# A nanobody against a CopC family protein

The target is a copper resistance CopC family protein from Robiginitomaculaceae.

Target sequence: MKRSVLKLTLGAFLMASLLAPTAMAHTKVQSATLEDGGVYQTMPDVFDLVFAQKVGLATFSLKDSEGKAVVVDFTPSKSREAKFSIPMPELKSGLYEMTWRAVSKDGHVVKGSLSFTVQ

Starting nanobody, numbered sequentially along the chain: QVQLVESGGGLVQPGGSLRLSCAASGFTFSPYLMAWFRQAPGKEREGVSWLFWDTGATTYVDSVKDRFTISRHNANNTVYLQMNMLKPEDTAIYYCAAEVSEGPGEIRDEDYYWGQGTQVTVSS

All structures and binding changes described here are computed predictions, not measurements.

## Round 1: F52Y

With F52Y, the overall complex seems more loosely bound in the prediction. In the binder's CDR2, F52 lies against the target's A58, R101, V103 and V109. Tyrosine keeps A58 and R101 and reaches target T59, but loses both valines as the pose shifts. Its hydroxyl probably suits this largely nonpolar patch poorly, and a new hydrogen bond from binder S101 to target K111 does not compensate. F52 stays.

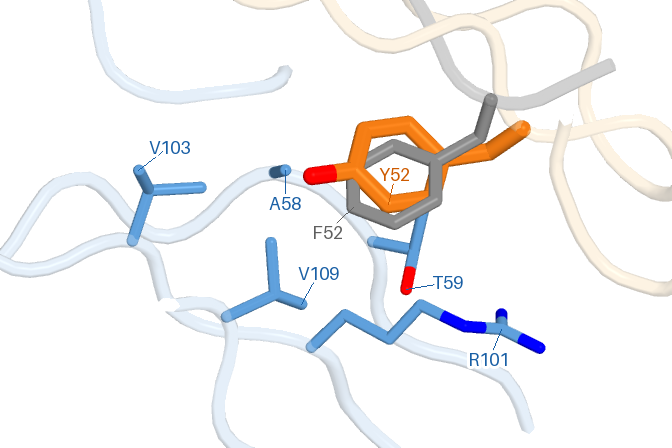
F52Y near target A58, T59, R101, V103 and V109, with the old side chain gray, the new one orange and target residues blue. Here and below, any dashes link polar atoms that lie close in one sampled model; only those that persist from model to model count as bonds in the text.

## Round 2: D54E/S101G

What D54E/S101G produces, where the target is concerned, is tighter predicted binding. In CDR2, D54 gives up a salt bridge to target R101, and the longer glutamate only grazes target T59 and S61. In CDR3, S101 has no stable contact, whereas glycine hydrogen-bonds through its backbone to target K111.

The pose shifts, and binder E106 loses touch with target V110. In exchange, binder T55 bonds to the backbone of target A58, and binder A57 settles against target A58 and P76. Glycine's flexibility may permit this seating, but the two effects cannot be separated. Both mutations enter the running best.

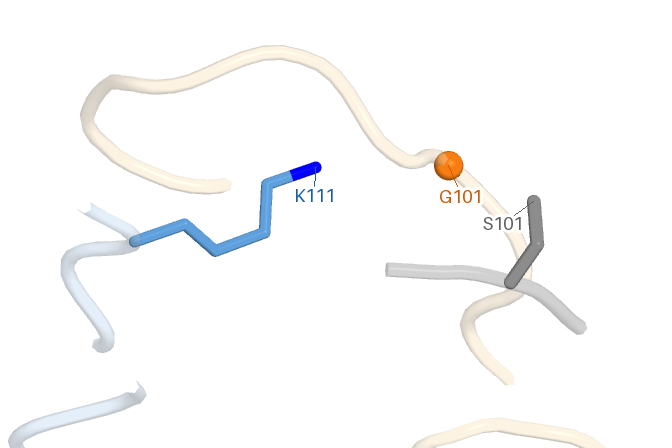
S101G near target K111, with the old binder laid onto the new pose.

## Round 3: G103R

G103R likely makes the binder, relative to the running best, neither tighter nor looser in the model. This CDR3 position hydrogen-bonds to target K111 through its backbone, which arginine does just as glycine does. The long side chain adds no contact, and G103 is retained.

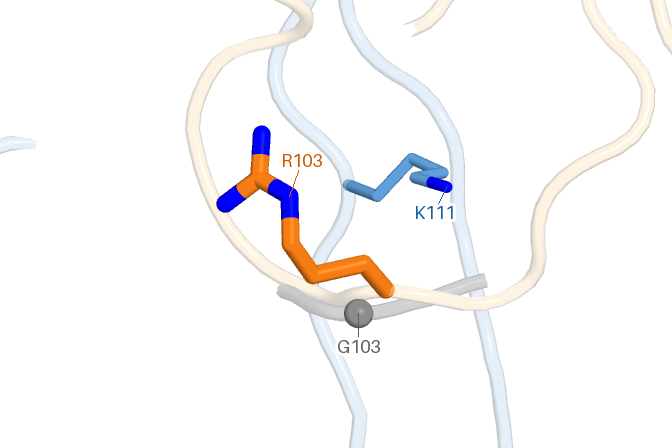
G103R near target K111.

## Round 4: T55S/E106M

The T55S/E106M pair compromises predicted affinity for the target. Serine preserves the hydrogen bond to the backbone of target A58 but, lacking threonine's methyl group, no longer rests against target T59 and P76. In CDR3, methionine still touches target H108 but loses the hydrogen bond that glutamate makes to it. Either loss could explain the decline, and neither mutation is kept.

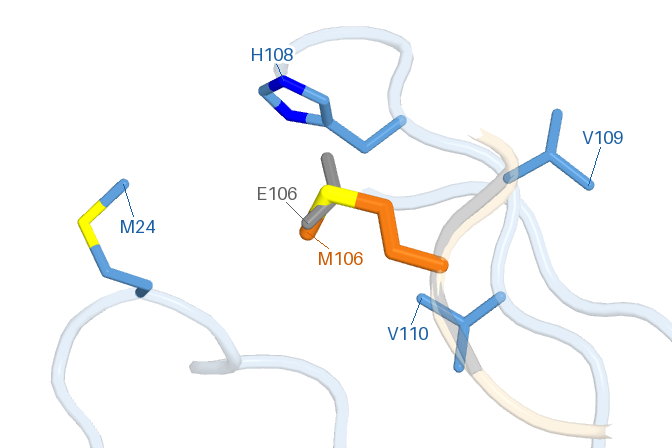
E106M near target M24, H108, V109 and V110.

## Round 5: L33R

L33R in the binder is expected to lower affinity for the target sharply. L33, in CDR1, makes a nonpolar contact with target V109. The arginine variant cannot be placed reliably on the target, so its contacts are unknown. A long cation is plausibly unwelcome beside a valine and near the target's own R101. The mutation is discarded.

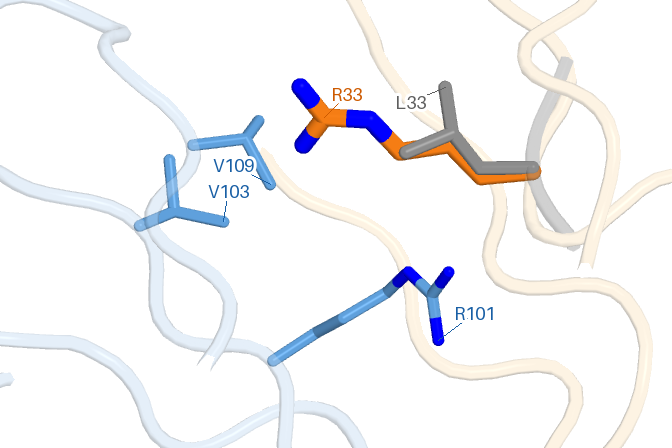
L33R near target R101, V103 and V109, with the variant laid onto the earlier design's pose.

## Round 6: Y32L

With Y32L, the modelled complex seems more loosely bound. Both tyrosine and leucine at this CDR1 position lie against target R101, so the contacts alone do not explain the difference. An aromatic face may be the better partner for arginine's flat, charged end. Y32 remains.

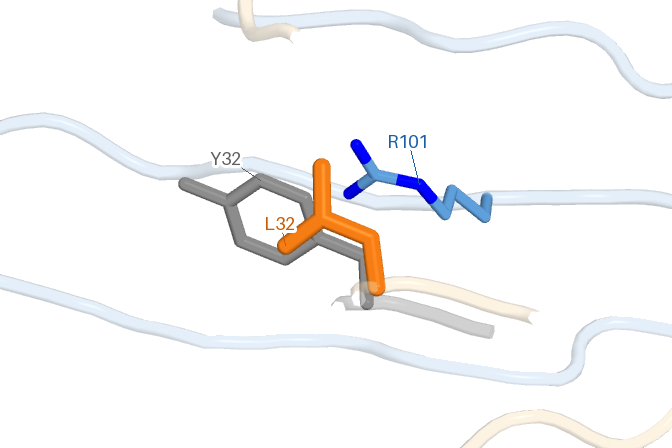
Y32L near target R101.

## Round 7: I107A

What I107A produces is tighter computed binding to the target. This CDR3 residue makes a backbone-to-backbone hydrogen bond with V109, in a target strand. Alanine keeps that bond and still touches V109, but gives up isoleucine's contact with target K111. Binder D111 now forms a salt bridge with that lysine, while binder F52 loses contact with V109.

The smaller side chain may leave the lysine room to meet a charged partner, which suits it better than a branched hydrocarbon does. I107A joins the running best.

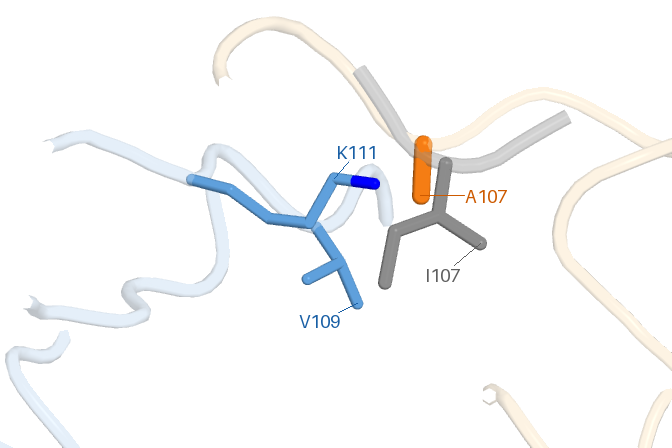
I107A near target V109 and K111.

## Round 8: Y32E/L33F

Y32E/L33F likely makes the binder much looser than the running best, by prediction. Locally the changes look attractive: E32 forms salt bridges with target R101 and K111, and F33 maintains the contact with target V109.

The pose shifts, however. Binder F52 regains V109 and binder K65 bonds to the backbone of target K78, but T55 loses its hold on target A58 and P76, and A57 leaves A58. The new salt bridges apparently cannot pay for this displacement of CDR2, though which mutation causes it is unresolved. Both are dropped.

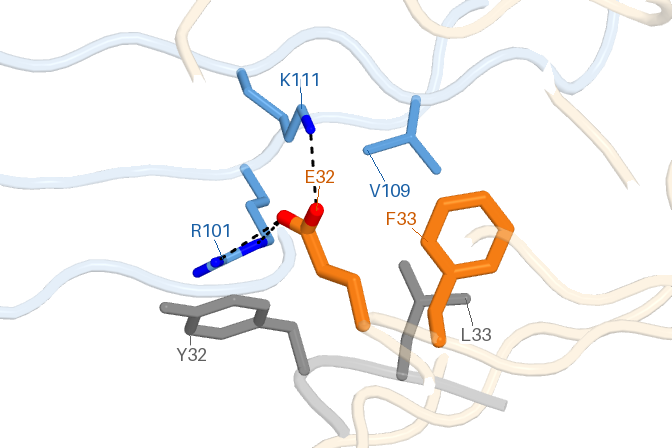
Y32E/L33F near target R101, V109 and K111.

## Round 9: G105E

The G105E mutation severely compromises predicted affinity. The backbone-to-backbone hydrogen bond from this CDR3 position to target K111 survives, but the binder moves. Although F52 picks up target V109, T55 loses its bond to target A58 and its contacts with target T59 and P76. Glycine may allow a loop shape that glutamate disfavors, with consequences as far away as CDR2. G105 stays.

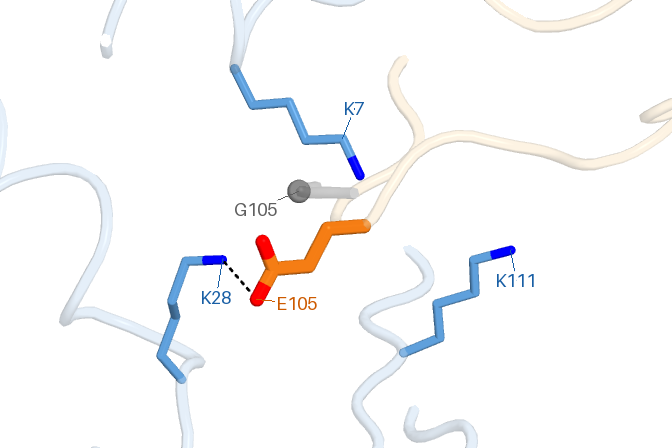
G105E near target K7, K28 and K111, with the old binder laid onto the new pose.

## Round 10: E99Q/E102Q

E99Q/E102Q in the binder is expected to lower affinity for the target greatly. Both CDR3 mutations remove a negative charge while roughly preserving shape. In the running best, E99 forms salt bridges with target R101 and K111, while E102 only brushes K111. No dependable binding arrangement emerges for the variant. E99 is the likelier source of the loss, given its contacts, but it is not tested alone. Both glutamates are retained.

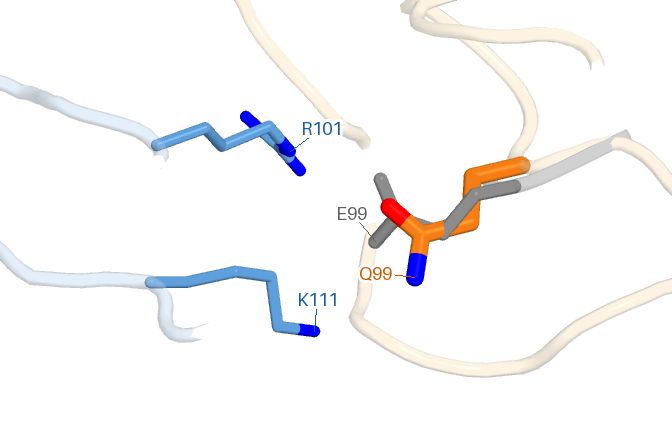
E99Q near target R101 and K111, with the variant laid onto the earlier design's pose.

## Round 11: D111S/Y112R

With D111S/Y112R, the predicted complex seems far more loosely bound. In the binder's CDR3, serine removes the charge that pairs D111 with target K111, and arginine replaces a tyrosine that makes only glancing contact with target V109. The variant's position on the target is too uncertain to interpret. Removing an acid and adding a base plausibly both work against this positively charged patch. Neither mutation is carried forward.

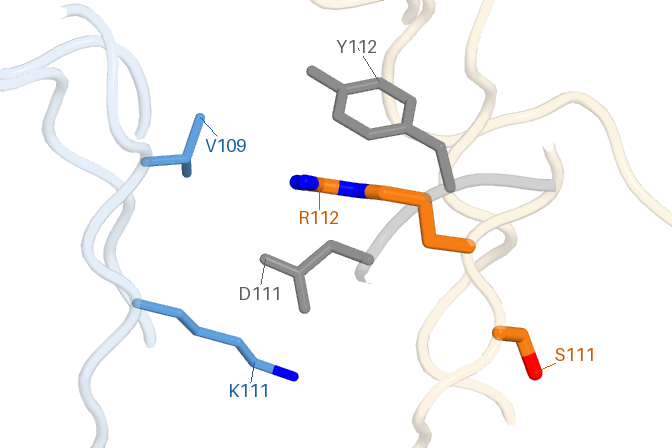
D111S/Y112R near target V109 and K111.

## Round 12: T55Y

What T55Y produces, where the target is concerned, is much weaker predicted binding. Tyrosine keeps the contacts with target T59 and P76, reaches target F74 and hydrogen-bonds to the backbone of target F60. It loses threonine's bond to the backbone of target A58. The short reach of threonine's hydroxyl probably holds CDR2 close to that strand in a way the larger ring cannot. T55 stays.

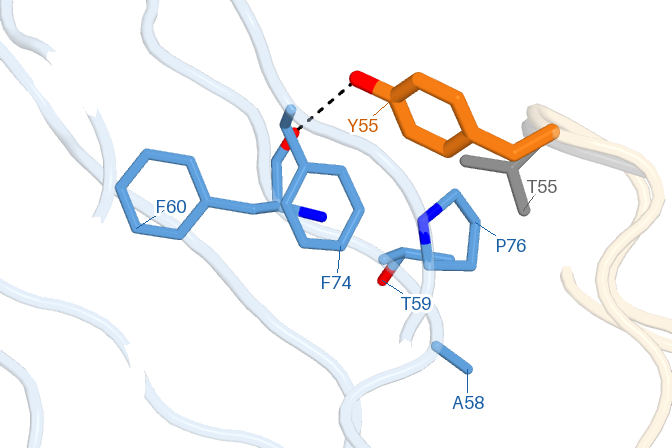
T55Y near target A58, T59, F60, F74 and P76.

## Round 13: L33S/E54T

L33S/E54T likely makes the binder tighter than the running best in the model. Serine gives up leucine's contact with target V109 and makes no lasting one of its own. At position 54, a faint contact with target S61 becomes a faint one with target T59.

The gains appear elsewhere: binder F52 returns to V109, and binder E99 lies against target R101, keeping that salt bridge while losing the one to K111. A smaller residue 33 may let its neighbors settle closer, although E54T could also contribute. Both mutations enter the running best.

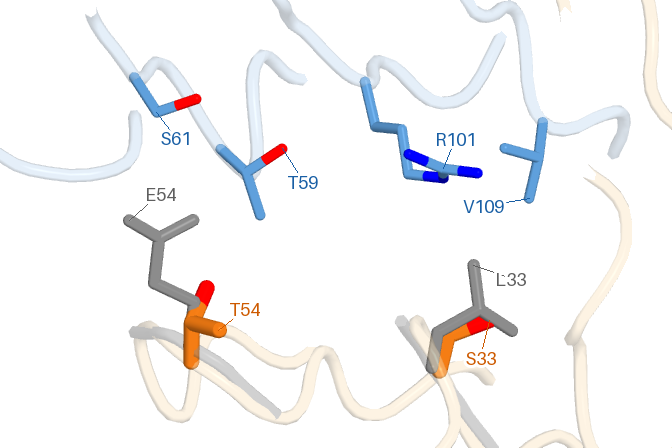
L33S/E54T near target T59, S61, R101 and V109.

## Round 14: G103Q

The G103Q mutation spares predicted affinity for the target. Like arginine before it, glutamine preserves the backbone hydrogen bond to target K111 and adds no other contact. The side chain here seems to matter little, and glycine is kept.

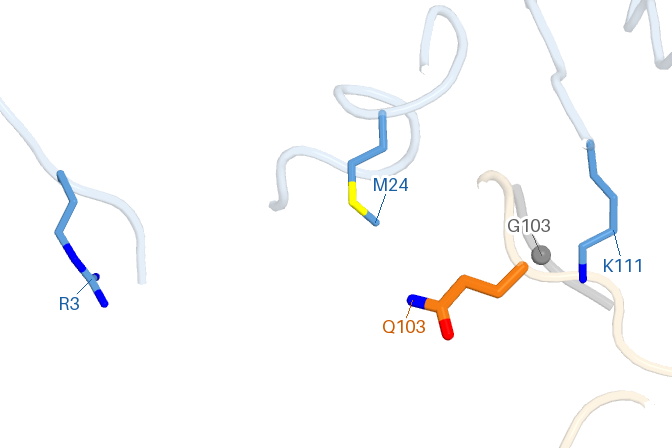
G103Q near target R3, M24 and K111.

## Round 15: Y32E/T55R

Y32E/T55R in the binder is expected to lower affinity for the target steeply. E32 stays against target R101 and adds a salt bridge to it. R55 bonds to the backbone of target F74 but abandons threonine's contacts with target A58, T59 and P76, and binder A57 also parts from A58. The loss of the A58 bond echoes T55Y, though removing the Y32 ring may share the blame. Neither mutation is kept.

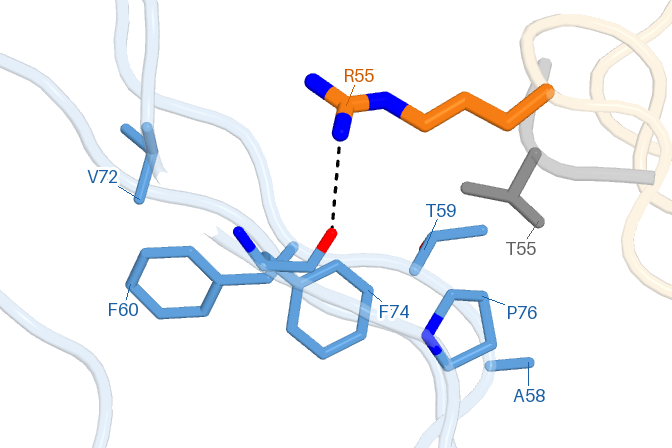
T55R near target A58, T59, F60, V72, F74 and P76.

## What the predictions favor

The best design overall comes from round 13 and carries L33S, D54T, S101G and I107A relative to the start. It is predicted to bind far better than the starting nanobody, with a confidently modelled interface.

Final sequence: QVQLVESGGGLVQPGGSLRLSCAASGFTFSPYSMAWFRQAPGKEREGVSWLFWTTGATTYVDSVKDRFTISRHNANNTVYLQMNMLKPEDTAIYYCAAEVGEGPGEARDEDYYWGQGTQVTVSS

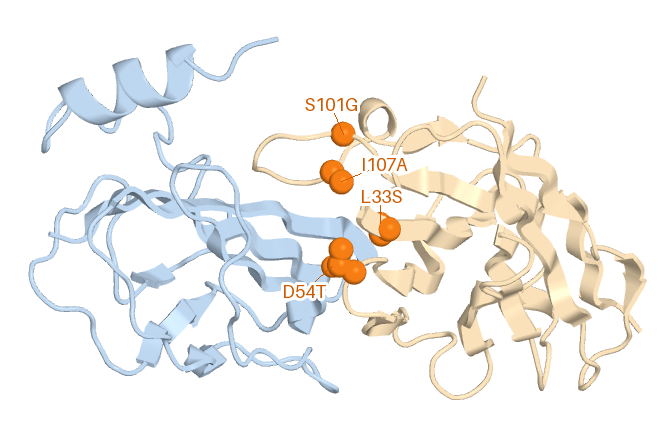
The whole final complex, with the target pale blue, the binder pale orange and the side chains that differ from the start as orange spheres.

The predictions favor a binder that covers the target's nonpolar strand residues with aromatic rings: W50 over target V103, G107 and V109, and F52, without an added hydroxyl, over target A58, V103 and V109. Beside them, binder T55 supplies a short hydroxyl for the backbone of target A58 and a methyl group for target T59 and P76, supported by binder A57. Every variant that breaks this hydrogen bond fares much worse.

The target's basic residues call for acids, with binder E99 facing R101, D111 facing K111 and framework D62 facing R80. Target R101 also seems to prefer an aromatic neighbor at binder position 32. Along the target strand from H108 to K111, CDR3 relies largely on backbone hydrogen bonds, aided by the bond from binder E106 to H108. Glycine is favored at binder position 105 and alanine at 107, while 103 tolerates long polar side chains. Small residues at binder positions 33, 54 and 101 belong to the best design, though each arrives in a paired change.

The changes to avoid are bulk at binder position 55, arginine at 33, loss of the CDR3 acids, and new salt bridges that come at the cost of CDR2's close fit against the target.